Researcher: The target is a DUF1285 domain-containing protein from Alphaproteobacteria.

Target sequence: MTQNLEEFDIHIASDGRWFHQGGEIKRPAIIKLFASVLSRDENGRYWLTTPVEKGEVTVEDAPFIITGLNSIHDVGEENPRLEMVDNVDRDFILGSGHPIFFKKDEKQGQTPYLRLNDGLTAKITRPVYYQLMDMVTHNSKGEMGVWSADEFIVLHT

Starting nanobody, numbered sequentially: QVQLQESGGGLVQAGGSLRLSCAKSGRTSGIPAQGWFRQAPGKEREFVAAILNPGDFTNYADSVKGRFTILRDKGMNTAYLQMNSLEPEDTAVYYCAASRSILLRSDQFQFWGQGTQVTVSS

The predicted pose of the binder on its target:
């Protein structure tokens, strides 16, 4: 297929790498700029949207990857705040505003994701998920999960 | 608003090299893209290359890939077009352009310089 040399062609791979016309975008400043204007519409399509332009982005799995987890427990707090860090160095507090959900994969079982803003998601890496599993406890209903920001987040095992 | 000043045009022999410069000044905030277009006699203006600030995200027309390189100054107010292996078909008025676009689409350039002549002789 012959493409117009001005064709916009950004792709986000399942491991979180960004490509333009087949070439990897490696500069963090560019990736962070594009991330700041990325959105997902009601049909599941992804767009970079500015006041003057809109361009569709293809995404293999989730557009972002959670690569870090920090437990923040200030003096006087009953429970910690669990801070998820994505691959563009953004922080999200695990809780009802940014919940975990799972997608079933026939070959890999259940894969955990974090819901971000504006319909966007991040795939939670195995090391981060294992850190969460080390923190599991049970609530008064016997459900397994973790406490974050005084909310109990149920985890499906 | 933003002002664009080209320099570096001139006469060069085929196979030679030339470097164009474009300085932007005035209200430059929020105008991250700079690029180059060219117009040969009797032809429509065509896109040549563009670069995004703050990084080095670039687009090139197929006709110049491998021969031309767009660069920017570390201060981010000057873009350069390094033109190598010049051919007579590269003869044109080259216009610096700037845009609020971050996607480097050729139809989104709103700010234009006055142009500089490049002539490639055989």
């Amino acid at each position: 297929m012959t493409q117009n040399l001005e064709e916009f062609d950004i792709h986000i791979a399942s491991d979180g790498r960004w490509f333009h016309q087949g070439g990897e975008i490696k500069r963090p400043a560019i990736i962070k700029l594009f991330a700041s204007v990325l959105s997902r519409d009601e049909n599941g399509r992804y767009w970079l949207t500015t006041p003057v332009e809109k361009g569709e982005v293809t995404v293999e799995d989730a557009p972002f990857i959670i690569t870090g987890l920090n437990s923040i427990h200030d003096v006087g707090e009953e429970n910690p705040r669990l801070e998820m860090v994505d691959n563009v160095d953004r922080d999200f507090i695990l809780g009802s505003g940014h919940p975990i959900f799972f997608k079933k994969d026939e070959k890999q079982g259940q894969t955990p994701y974090l819901r971000l803003n504006d319909g966007l998601t991040a795939k939670i890496t195995r090391p981060v998920y294992y850190q969460l599993m080390d923190m599991v406890t049970h609530n008064s209903k016997g459900e397994m999960g973790v406490w974050s920001a005084d909310e109990f987040i149920v985890l499906h095992t | 608003q933003v002002q664009l000043q080209e320099s570096g045009g001139g006469l060069v022999q085929a196979g030679g090299s030339l470097r164009l410069s474009c300085a932007k000044s005035g209200r430059t905030s929020g105008i991250p893209a700079q690029g180059w277009f060219r117009q040969a006699p009797g032809k429509e203006r065509e896109f040549v290359a563009a670069i995004l600030n703050p990084g080095d995200f670039t687009n090139y027309a197929d006709s110049v890939k491998g021969r031309f390189t767009i660069l920017r100054d570390k201060g981010m107010n000057t873009a350069y077009l390094q033109m190598n292996s010049l051919e007579p078909e590269d003869t044109a008025v080259y216009y610096c352009a700037a845009s609020r676009s971050i996607l480097l689409r050729s139809d989104q350039f709103q700010f234009w310089g006055q142009g500089t002549q490049v002539t490639v002789s055989s």

Modeller: All the structures and binding outcomes discussed here come from computation, and none is a measurement.

Researcher: How does the mutant F57H/L103I, with one substitution in CDR2 and one in CDR3, compare with the start?

Modeller: It scores below it, so the start remains our template, the best design so far. Neither is placed reliably on the target, which leaves no contacts to explain the difference.

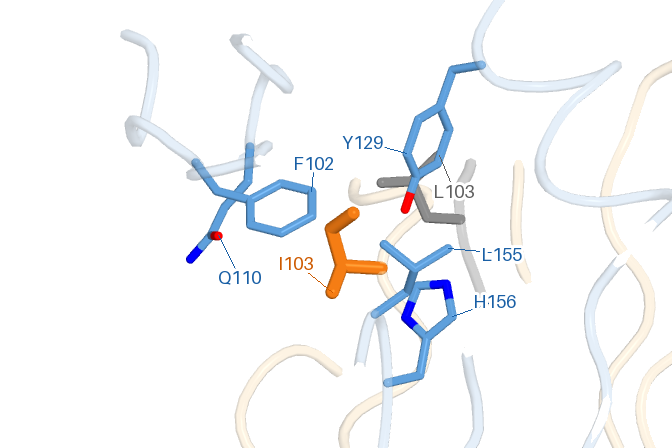
L103I, with the old binder laid onto the new pose, showing the old side chain in gray, the new one in orange and target residues F102, Q110, Y129, L155 and H156 in blue. Throughout, dashed lines are the polar contacts of just the one model drawn; the description keeps to bonds found in a majority of the models.

Researcher: What about Q108T, in CDR3?

Modeller: This mutant outperforms the start in silico and becomes the template. The nanobody now has a credible position, with T108 grazing the target's E53. So light a contact hardly explains the gain; the shorter, branched side chain may instead help shape the loop.

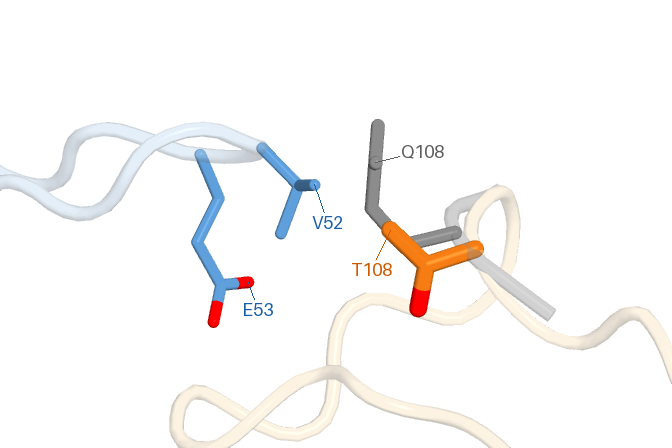
Q108T beside target residues V52 and E53.

Researcher: And P54V, in CDR2?

Modeller: It scores above the template and is carried forward. Proline only brushes A29 and I30 in a target helix, whereas valine packs against both, as suits a nonpolar side chain on a nonpolar patch. The binder's R100 also gains packing with target V52, and its L103 with target F34, while its L52 loses packing with that phenylalanine.

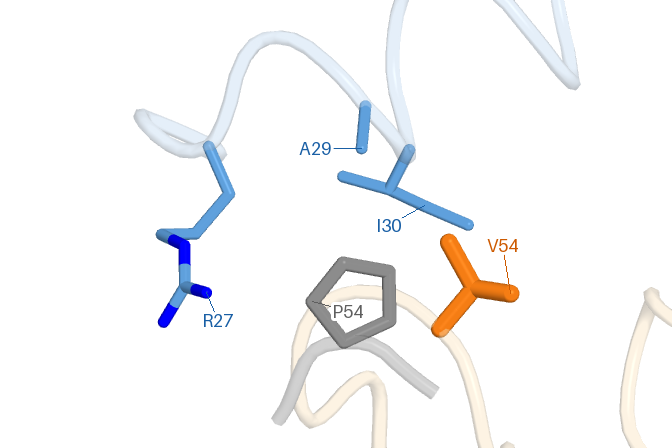
P54V with target residues R27, A29 and I30.

Researcher: What happens with G55Q, next door?

Modeller: The mutant falls far below the template. G55 lies lightly against the target's R27 and I30, and with glutamine there the predicted placement becomes unreliable. Glycine may allow a turn or a close approach that a side chain hinders.

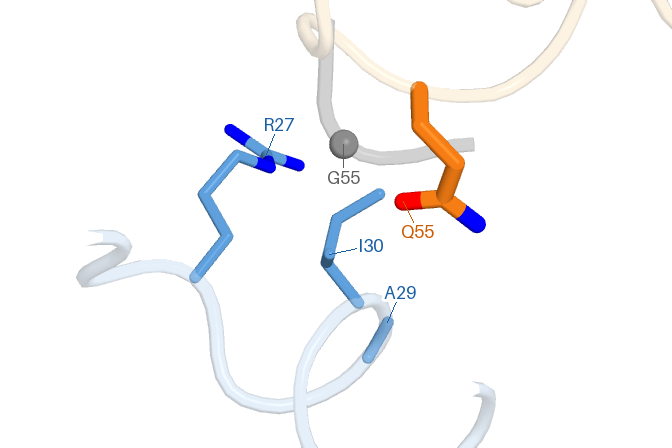
G55Q with target residues R27, A29 and I30.

Researcher: Staying in CDR2, how does L52F fare?

Modeller: It underperforms badly in silico. The leucine makes only glancing contact with target I30 and L33, and the phenylalanine mutant has no dependable binding mode. A light contact need not mean spare room, and the rigid ring may not fit.

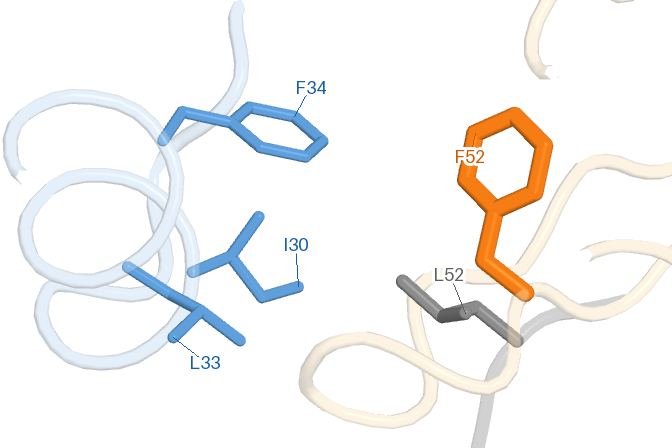
L52F with target residues I30, L33 and F34.

Researcher: What comes of V54L/S101Y, spanning CDR2 and CDR3?

Modeller: That pair scores far below the template. V54 packs against target A29 and I30, and S101 donates a hydrogen bond to target E53; with both replaced, no clear complex emerges. Both side chains grow, so crowding is plausible, but neither substitution can be singled out.

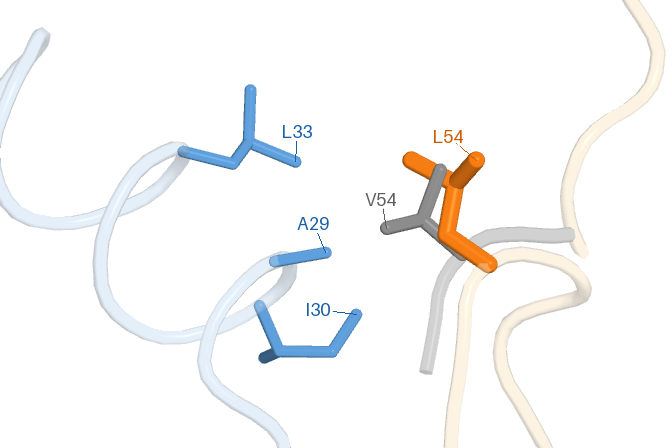
V54L with target residues A29, I30 and L33.

Researcher: And V54I by itself?

Modeller: It scores about level with the template, so valine stays. Isoleucine keeps the packing with target A29 and I30 and reaches L33, while the binder's F57 picks up target I25. The extra contacts bring no clear benefit, suggesting that either branched side chain covers this patch adequately.

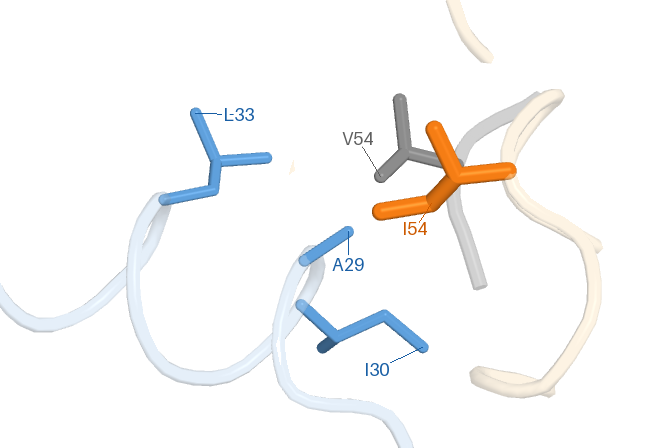
V54I with target residues A29, I30 and L33.

Researcher: Where does S101V land?

Modeller: Far below the template. Valine lacks the hydroxyl that bonds to target E53, and the nanobody's position becomes uncertain. The cause could be the missing bond or the added bulk, and this mutant cannot separate them.

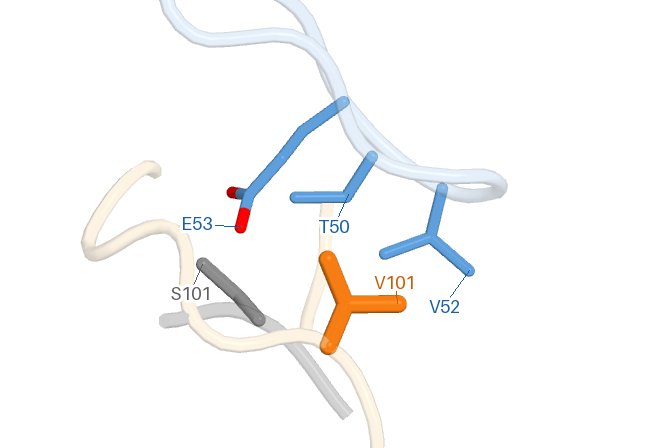
S101V, laid onto the earlier design's pose, with target residues T50, V52 and E53.

Researcher: How about S101P?

Modeller: In silico, it underperforms the template by a wide margin, again with no trustworthy placement. Proline also removes the hydroxyl that reaches target E53, and its ring restricts the backbone, possibly to a shape that does not suit CDR3.

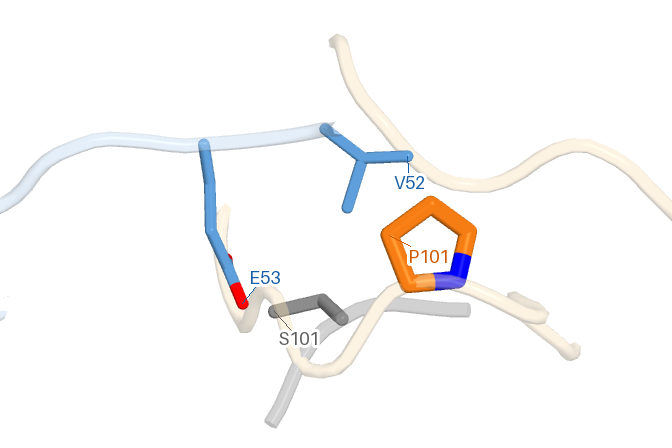
S101P, laid onto the earlier design's pose, with target residues V52 and E53.

Researcher: And S101G?

Modeller: Glycine scores above serine, giving us a new template. The hydrogen bond to target E53 is gone, G101 merely skims target V52 and E53, and the binder's V54 gains packing with target L33. That bond is evidently dispensable. Taking valine and proline into account, position 101 more likely needs small size or backbone freedom.

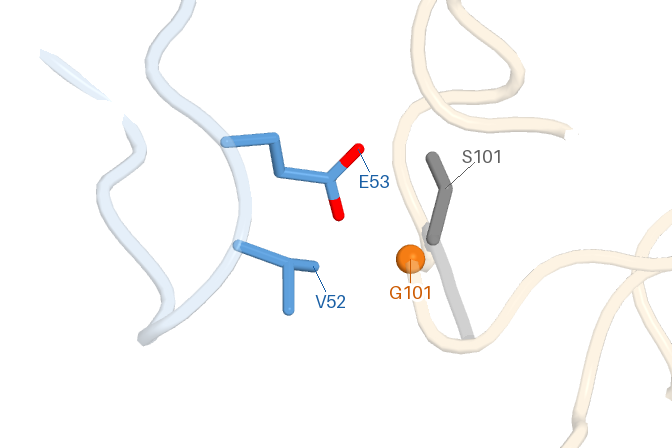
S101G with target residues V52 and E53.

Researcher: Back in CDR2, what does L52I do?

Modeller: It scores on a par with the template, and leucine is kept. Leucine lightly touches target L33 and F34, isoleucine only L33, and the binder's N59 gains packing with target H20. Together with the phenylalanine result, this suggests that size matters more here than branching.

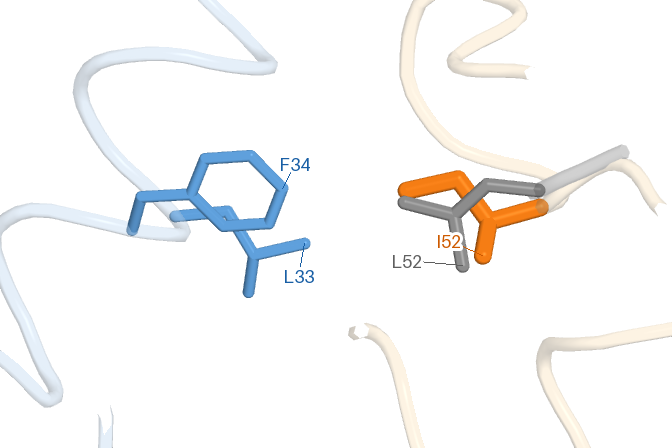
L52I with target residues L33 and F34.

Researcher: What is the prediction for L104P, in CDR3?

Modeller: A score far below the template's. L104 has only marginal contact with target E53, yet the proline mutant cannot be positioned with any certainty. Proline lacks a backbone NH and limits rotation, so it may distort the neighbouring stretch of CDR3 that meets the target.

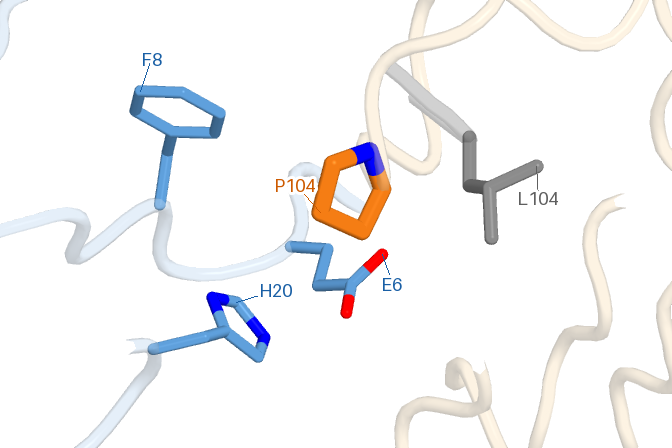
L104P with target residues E6, F8 and H20.

Researcher: How does G55L compare?

Modeller: It underperforms the template in silico. Where glycine just grazes target R27 and I30, L55 forms a backbone hydrogen bond to R27 and packs against A29 and I30. However, the binder's V54 loses its packing with target A29, I30 and L33, so leucine seems to displace its neighbour. As with glutamine, adding a side chain here carries a cost.

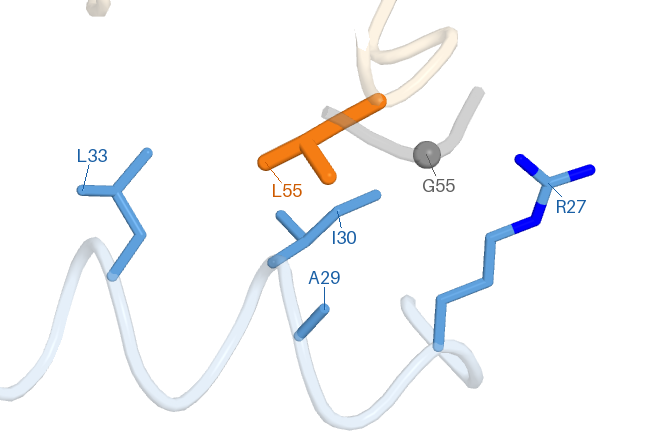
G55L with target residues R27, A29, I30 and L33.

Researcher: What about F57L/S106P, in CDR2 and CDR3?

Modeller: This mutant scores below the template. F57 nestles against target I10, H20, I30 and F34, while the smaller leucine only skims the last three. S106 hydrogen-bonds to target E7 through both backbone and side chain; proline can donate neither bond and rests against target M1.

The nanobody also shifts. Its R100 and T108 gain packing with target P51 and V52, respectively, but N59 loses its hydrogen bond to target Q21, and L103 its packing with target L48. Either substitution could be responsible.

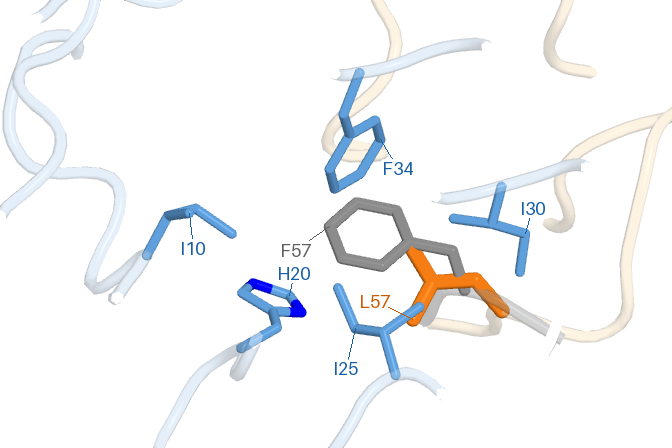
F57L with target residues I10, H20, I25, I30 and F34.

Researcher: And N59D, in CDR2?

Modeller: Aspartate scores below asparagine, so the template stands. Both hydrogen-bond to target Q21, D59 also packs against target H20, and the binder's E44 gains contact with target T2. These contacts do not explain the drop. Perhaps a negative charge is unwelcome near the target's acidic E7.

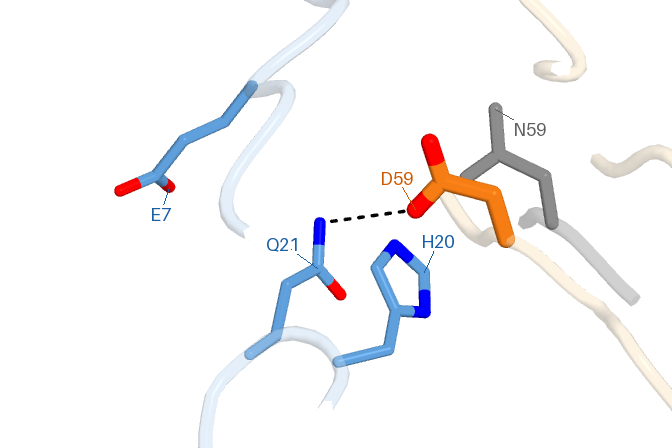
N59D with target residues E7, H20 and Q21.

Researcher: How does S29D/Q34M, in CDR1, perform?

Modeller: It outperforms the template in silico, and both substitutions are kept. Neither position touches the target consistently, before or after, although the binder's R105 gains a hydrogen bond to the backbone of target K54. The effect may be indirect, through loop shape, and cannot be credited to either substitution alone.

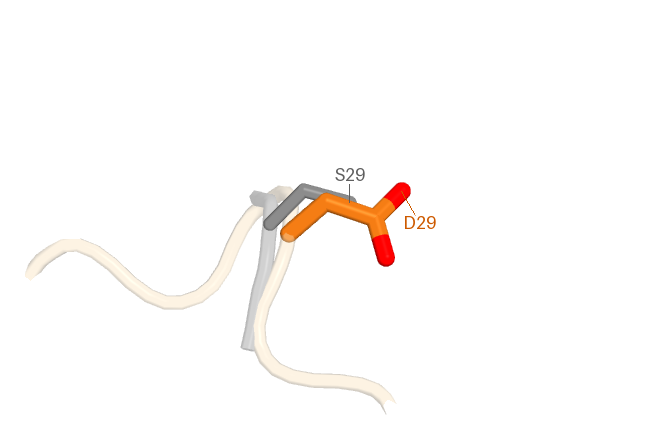
S29D, with no target residue close enough to be drawn.

Researcher: Which design is best overall?

Modeller: That last mutant, which carries S29D/Q34M/P54V/S101G/Q108T. It scores far above the start, and its interface is predicted with confidence.

Final sequence: QVQLQESGGGLVQAGGSLRLSCAKSGRTDGIPAMGWFRQAPGKEREFVAAILNVGDFTNYADSVKGRFTILRDKGMNTAYLQMNSLEPEDTAVYYCAASRGILLRSDTFQFWGQGTQVTVSS

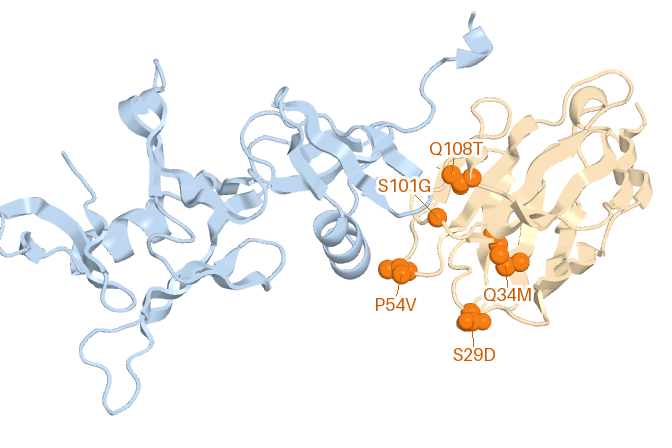
The whole final complex, with the target in pale blue, the binder in pale orange and side chains that differ from the start as orange spheres.

Researcher: What does this target want from a binder?

Modeller: The predictions favor nonpolar packing against its helical residues and adjoining strands, with hydrogen bonds alongside. In CDR2, that means valine or isoleucine at 54, against target A29, I30 and L33, and probably an aromatic ring at 57, where phenylalanine meets target H20, I25, I30 and F34. The binder's T58 makes a backbone hydrogen bond to target H20, while N59 and framework K65 bond to target Q21.

In CDR3, I102 packs against target L33, F34 and T50, and L103 against target F8, F34, L48, E53 and K54. Both make backbone hydrogen bonds to target E53, and R105 bonds to the backbone of target K54. Hydrophobic side chains appear to suit 102 and 103, though neither position is varied alone.

Around these binder residues, the predictions favor glycine at 55 and 101, leucine or isoleucine at 52, threonine at 108, and the D29/M34 pair. They disfavor phenylalanine at 52, glutamine or leucine at 55, aspartate at 59, valine at 101, and proline at 101 or 104. Above all, they argue against adding a contact that crowds out a neighbour's packing.